Substitutions in a minibinder against bacterial S23 ribosomal protein

Target, bacterial S23 ribosomal protein: MRCERLDVWKRSCRLSVEVYKNFAQCKDFGFKDQITRSSLSIASNIAEGLEKESDKEKVRFIEIARGSNAELITQTYIGIEIGYINKETGLAWIKELNEISRMLIGLKKNYA

Starting binder: SKESRQLVKSINEAHSGLAELLEYILDNDIYGNAEIRRLIKRYQALYSEFYQYGSKIQKRTGTGEFTKKQAAFLKRVLKKLGKTHKKLKKAIQ

Structure prediction before any mutation:
């Protein structure tokens, strides 16, 4: 078992929990749906990719996870600006997402 | 209306419930189980169905009040969420 693969999935899941908790009382259904979906999609696609037998398919799902990661970064910046996310909390999420992004690049190389 | 408020209350409870289940899975290292991941994905999809439908009604009406037909649809989504929640709880035991 490779610690980097396990760690990136765990950190993605933990971040998703934080995003869900932040939006529990949000009344903006559209934004709430988009940001929680993006957050869980990172972890979901990592896990699904690792289940594929083909390295090509593993890489495809890691790329989908990277797309969701980038999407969540943008949504977090917007959330800070419109007051849905505390600035310090949102900047911490962005820092974590940048680290997760680097880990996903490394994970992809295992199957290239 | 009372019915609309109850629907919103129910989906907020489902939201909090999912967050709690995810946290439990992480704290107890039950991650990696394919059935649990499938059920979480299913749960999120139903959750999104509720909010996407509800968001359109909020935008159109400005009030967030649901007609009887709209409420019946949302209740069916909530029922599926409840079933998925039970399966997820069973899978993590």

All structures and binding outcomes here are computed predictions, with no measurements behind them.

1. The first mutant changed leucine 18 to isoleucine in the binder's helix 1, where the leucine lay against target Tyr20. Against the target, this made for an essentially unchanged binder in the prediction. Isoleucine met the same ring, suggesting that either hydrophobic shape fitted there. The starting design remained the best design so far.

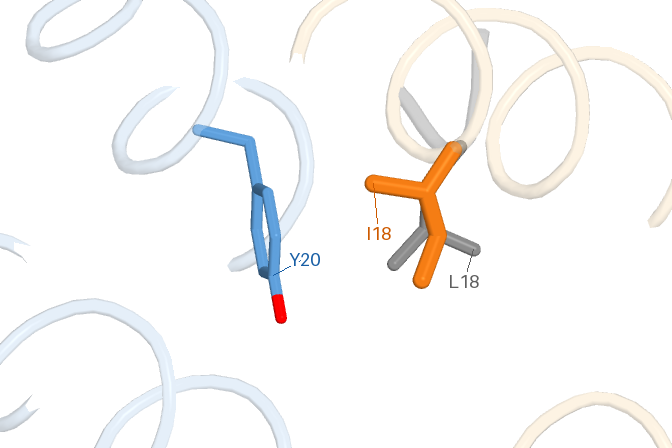
Leucine 18 to isoleucine beside target Tyr20, with the old side chain gray, the new one orange and target residues blue. In every panel, a dashed line is a polar contact in that particular model; a bond that most other predictions lack is treated as absent in the text.

2. Arginine 37 to isoleucine replaced a helix 2 residue that leaned on target Glu51 and formed a salt bridge with it. Per the model, the substitution probably enhanced recognition of the target, and it was carried forward. Isoleucine contacted target Ala47, Glu48 and Glu51, while binder Ile25 and Leu26 picked up target Trp9 and Lys10, respectively. Covering the alanine and the carbon portions of the glutamates was apparently worth more than the charge pair.

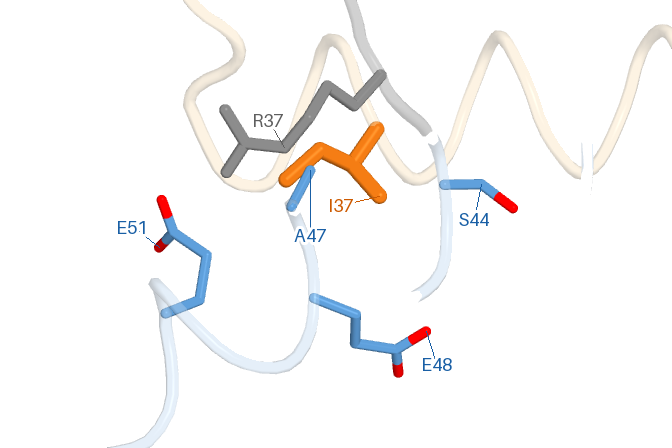
Arginine 37 to isoleucine, with target Ser44, Ala47, Glu48 and Glu51.

3. Isoleucine 37 to lysine put a positive charge back at the position facing target Ala47, Glu48 and Glu51. Introducing it lowered the binder's predicted affinity, so isoleucine stayed. Lysine made only a salt bridge with target Glu51, and binder Leu22, Ile25 and Leu26 each lost some packing. With both arginine and lysine behind isoleucine, this acidic patch seemed to prefer compact nonpolar contact at this position.

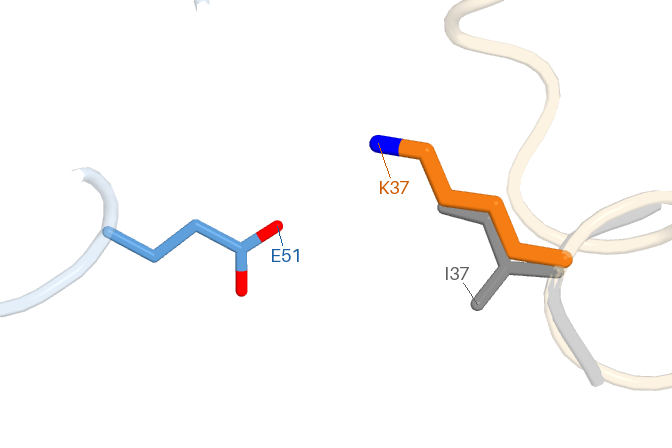
Isoleucine 37 to lysine near target Glu51, with the old binder laid onto the new pose.

4. This mutant combined glutamate 23 to aspartate and leucine 26 to glycine in helix 1 with alanine 34 to methionine in helix 2. The glutamate had touched target Val17 and paired with Arg14 and Lys21, the leucine had covered target Lys10, Cys13 and Arg14, and the alanine had grazed target Glu51. The computed change in binding was a large decrease, and the set was dropped. Binder Asp23 lost the bridge to target Arg14, Gly26 offered that arginine only a backbone hydrogen bond, and Met34 rested on target Glu51. Trading a packed leucine for helix-weakening glycine was a plausible cause, though it was not tested alone.

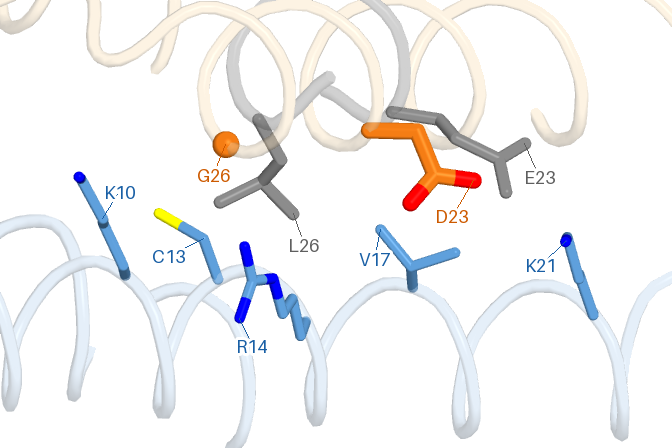
Glutamate 23 to aspartate and leucine 26 to glycine, with target Lys10, Cys13, Arg14, Val17 and Lys21.

5. Lysine 41 to tyrosine replaced the helix 2 residue that formed a salt bridge with target Glu48. What this did was sharply reduce predicted binding, and lysine was retained. The mutant could not be placed reliably on the target, so its contacts offered no explanation. Lost charge pairing or the ring's bulk may have been responsible.

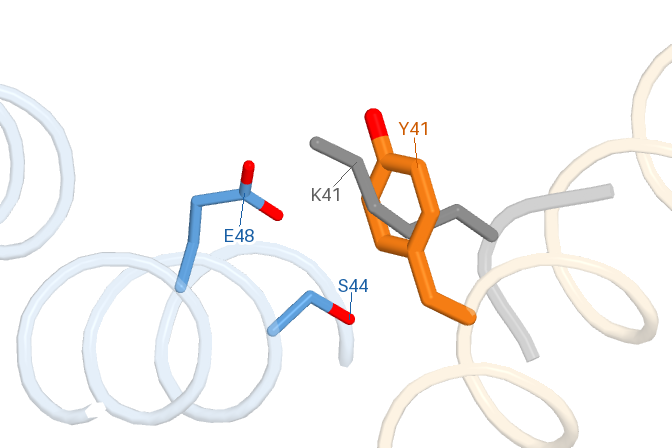
Lysine 41 to tyrosine, with target Ser44 and Glu48.

6. Glutamine 44 to tyrosine altered the next turn of helix 2, where glutamine lay against target Arg37 and Leu40. The mutant's predicted affinity decreased greatly, and it was set aside. No dependable model of the complex emerged, leaving it only a guess that the rigid ring fitted poorly where a slimmer, flexible side chain had been.

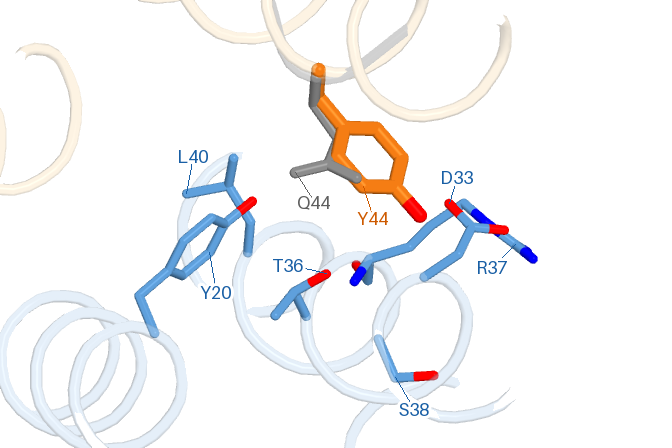
Glutamine 44 to tyrosine, laid onto the earlier design's pose, with target Tyr20, Asp33, Thr36, Arg37, Ser38 and Leu40.

7. Aspartate 27 to tyrosine exchanged a helix 1 residue that formed a salt bridge with target Arg14. Against the target, this made for a worse predicted binder, and aspartate was kept. Tyrosine found no consistent partner, so the charge pair was probably lost with nothing in return.

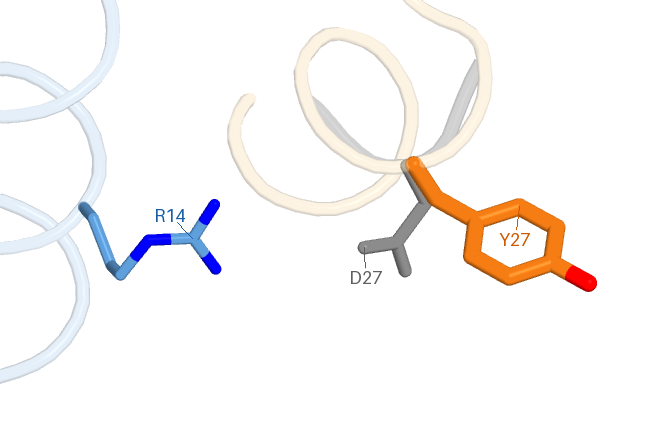
Aspartate 27 to tyrosine, with target Arg14.

8. Glycine 32 to proline changed the loop between helices 1 and 2, where glycine only brushed target Trp9 and Glu51. Per the model, recognition of the target was probably much enhanced, and this became the best design so far. Proline nestled against target Leu6, Trp9 and Ala47, while binder Leu22 and Leu26 gained contact with target Cys13 and Trp9, respectively. The likely reason was that a nonpolar side chain now covered a hydrophobic patch that glycine had left open.

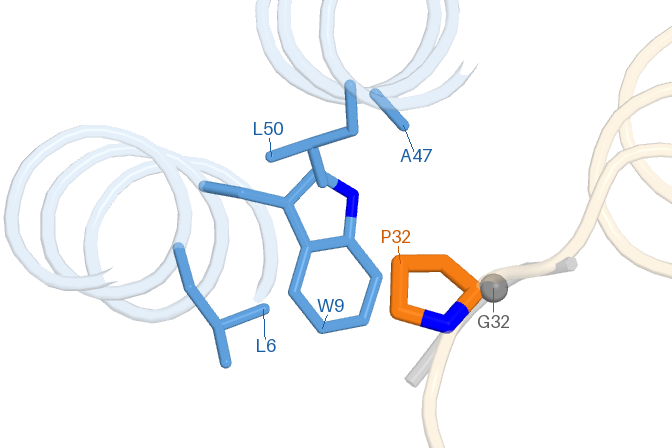
Glycine 32 to proline, with target Leu6, Trp9, Ala47 and Leu50.

9. Tyrosine 47 to leucine, glycine 54 to phenylalanine and serine 55 to methionine came together in helix 2. The tyrosine had skimmed target Tyr20, Lys32 and Thr36, the glycine had hardly reached target Phe29, and the serine had rested on that ring. Introducing the three raised predicted affinity, and all were carried forward. Binder Phe54 and Met55 gathered around target Phe29, joined by binder Val8 and Ile11, and the methionine also met target Gly30. Binder Leu47 only grazed target Tyr20. Burying Phe29 of the target plausibly outweighed losing binder Tyr51's hydrogen bond to target Lys32 and binder His15's contact with target Phe23, but no single substitution could be credited.

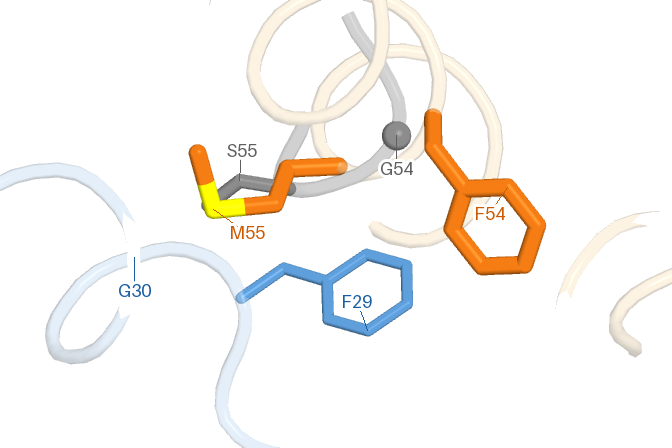
Serine 55 to methionine and glycine 54 to phenylalanine, with target Phe29 and Gly30.

10. This mutant joined alanine 19 to valine and glutamate 23 to proline in helix 1 with tyrosine 51 to isoleucine in helix 2. The alanine had lightly touched target Val17, Tyr20 and Lys21, the glutamate had engaged target Val17 and Lys21, and the tyrosine had spanned target Phe29, Lys32 and Asp33. The computed change in binding was a steep decrease, and none was kept. Valine settled against target Tyr20 and Lys21, but proline lost the salt bridge, isoleucine missed target Lys32, and packing thinned elsewhere. Proline, lacking a backbone amide hydrogen, may have disturbed the helix, although its effect was not isolated.

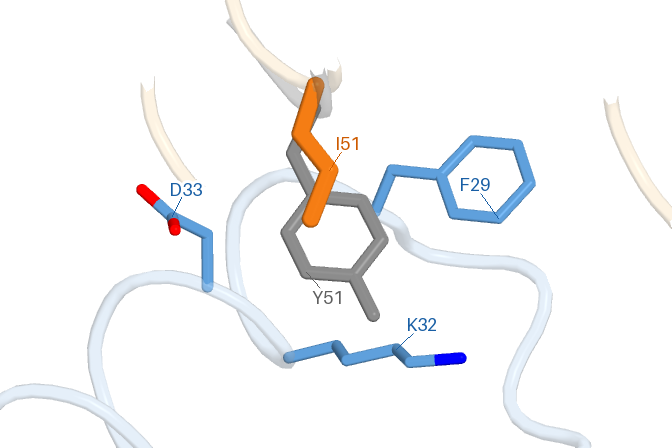
Tyrosine 51 to isoleucine, with target Phe29, Lys32 and Asp33.

11. Alanine 34 to lysine lengthened a helix 2 residue that had no consistent target contact. What this did, basically, was leave predicted binding as it was, so alanine stayed. Lysine lay against target Glu51 without a salt bridge, a contact presumably too peripheral to matter.

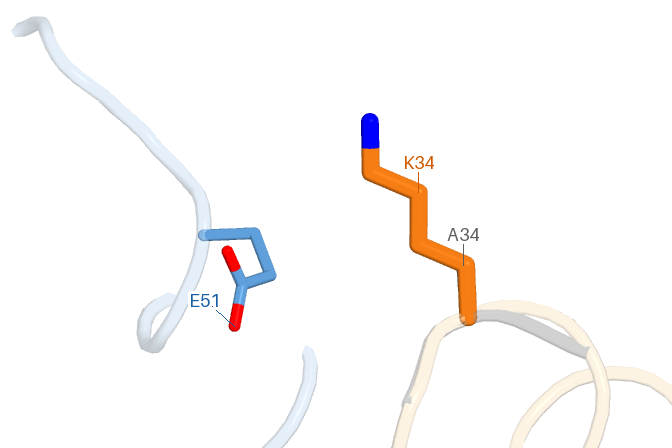
Alanine 34 to lysine, with target Glu51.

12. Isoleucine 25 to valine in helix 1, proline 32 to threonine in the loop and glutamine 44 to phenylalanine in helix 2 were made together. On the target, the isoleucine had touched Trp9, the proline Leu6, Trp9 and Ala47, and the glutamine Arg37 and Leu40. The mutant's modelled affinity decreased greatly, and it was dropped. Valine lost steady contact, threonine kept only target Trp9, and phenylalanine retained glutamine's partners. Thinner packing around the tryptophan could have been responsible, as could another aromatic ring at binder position 44.

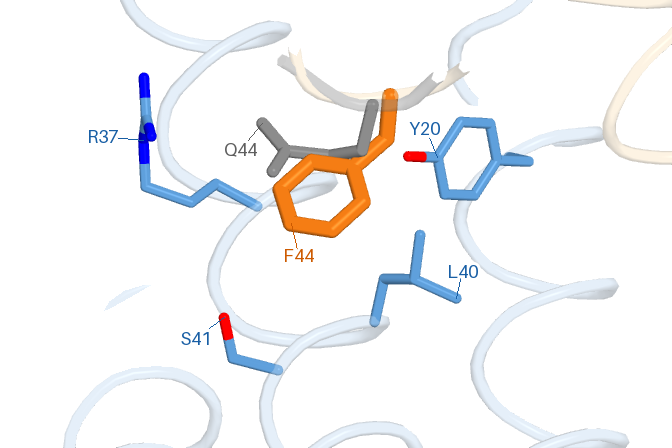
Glutamine 44 to phenylalanine, with target Tyr20, Arg37, Leu40 and Ser41.

13. Proline 32 to valine replaced the loop residue seated on target Leu6, Trp9 and Ala47. Against the target, this made for a roughly equivalent predicted binder, and proline remained. Valine contacted target Cys3, Glu4 and Trp9 and made a backbone hydrogen bond to that glutamate. These gains perhaps offset contacts lost by binder Ile25, Asp29 and Tyr31.

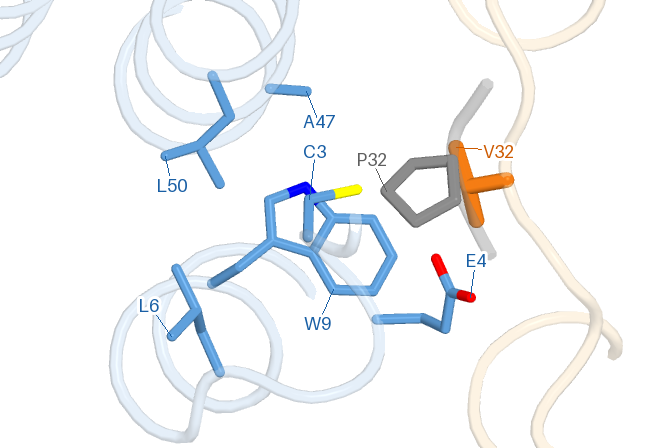
Proline 32 to valine, with target Cys3, Glu4, Leu6, Trp9, Ala47 and Leu50.

14. Glutamate 23 to histidine changed the helix 1 residue that touched target Val17 and paired with target Lys21. Per the model, this probably left recognition of the target intact, and the best design so far stood. Histidine only skimmed both partners, implying that this salt bridge was dispensable.

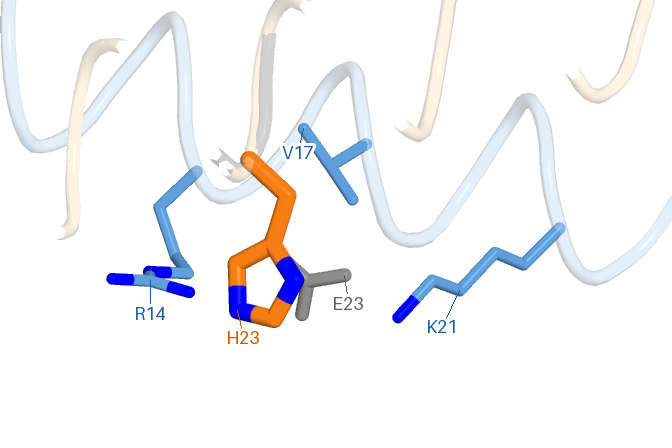
Glutamate 23 to histidine, with target Arg14, Val17 and Lys21.

15. Proline 32 to isoleucine again varied the loop contact with target Leu6, Trp9 and Ala47. Introducing it kept predicted affinity about level, and proline stayed. Isoleucine met target Cys3 and Trp9, with a backbone hydrogen bond to target Glu4, while binder Ile25, Tyr31 and Lys41 each lost a contact. Together with valine, it suggested that nonpolar coverage mattered more here than proline's rigidity.

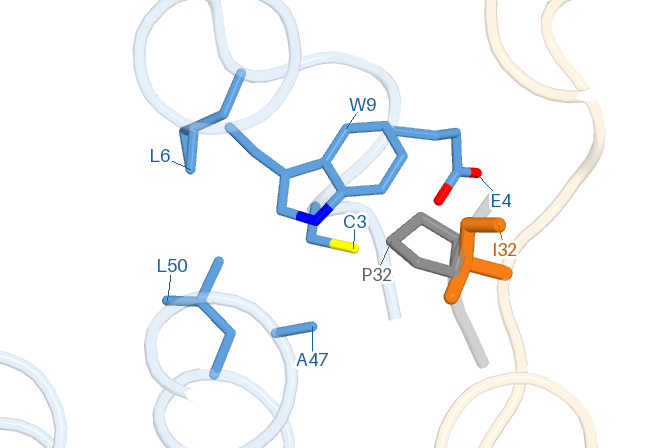
Proline 32 to isoleucine, with target Cys3, Glu4, Leu6, Trp9, Ala47 and Leu50.

16. Alanine 19 to lysine enlarged a helix 1 residue that just reached target Val17, Tyr20 and Lys21. The computed change in binding was negligible, and alanine was retained. Lysine lay along all three, but binder Glu23 lost its salt bridge to target Lys21. Both effects were probably minor.

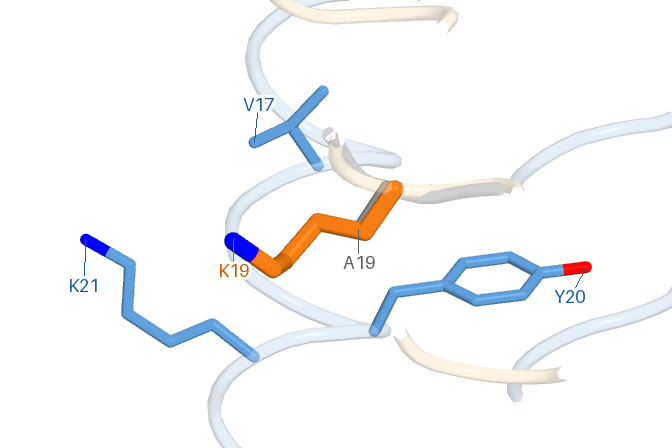
Alanine 19 to lysine, with target Val17, Tyr20 and Lys21.

17. Aspartate 29 to tyrosine replaced a loop residue that formed a salt bridge with target Lys10. In effect, this left predicted binding as it was, and it was not adopted. Tyrosine made only glancing contact with the lysine, so this charge pair apparently contributed little.

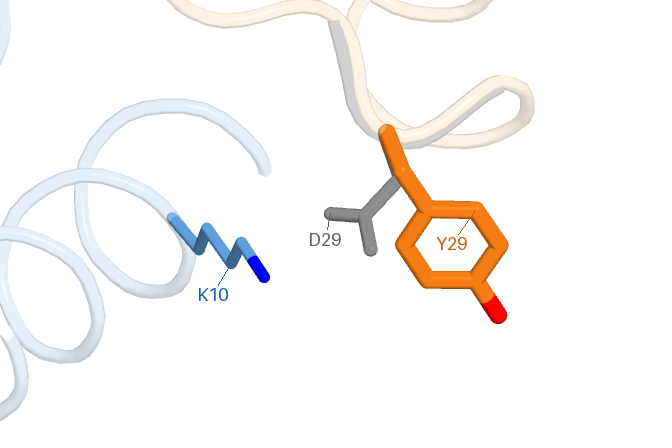
Aspartate 29 to tyrosine, with target Lys10.

The best design overall was mutant 9, which had a confidently modelled interface and was predicted to bind far better than the starting binder. It carried glycine 32 to proline, arginine 37 to isoleucine, tyrosine 47 to leucine, glycine 54 to phenylalanine and serine 55 to methionine.

Final binder: SKESRQLVKSINEAHSGLAELLEYILDNDIYPNAEIIRLIKRYQALLSEFYQYFMKIQKRTGTGEFTKKQAAFLKRVLKKLGKTHKKLKKAIQ

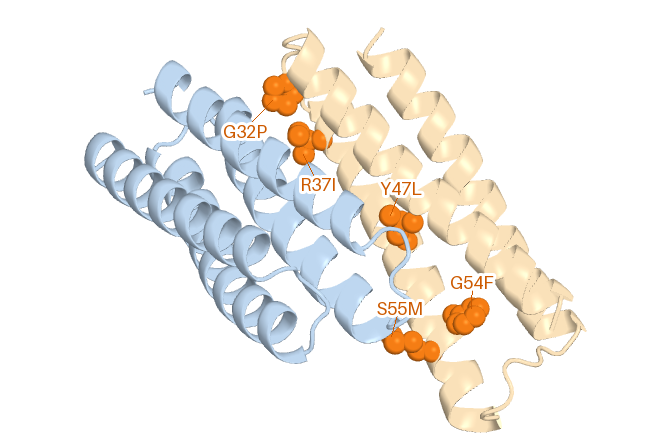
The final complex, with the target pale blue, the binder pale orange and the side chains that differ from the start as orange spheres.

For this target, the predictions favored nonpolar coverage at both ends of the interface. At one end, that meant proline, valine or isoleucine at binder position 32 against target Trp9, backed by binder Ile25 and Leu26, and isoleucine at binder position 37 against target Ala47. At the other, it meant large hydrophobic residues around target Phe29: binder Tyr51, plus Phe54 and Met55, which were tested only as a group with Leu47. In between, leucine or isoleucine at binder position 18 suited target Tyr20.

The predictions also favored keeping binder Asp27 opposite target Arg14, Lys41 opposite target Glu48 and Gln44 against target Arg37 and Leu40, whereas binder positions 19, 23, 29 and 34 each tolerated a replacement. They argued against a positive charge at binder position 37 and tyrosine at 27, 41 or 44, and, on the weaker evidence of combined substitutions, against glycine or proline within helix 1.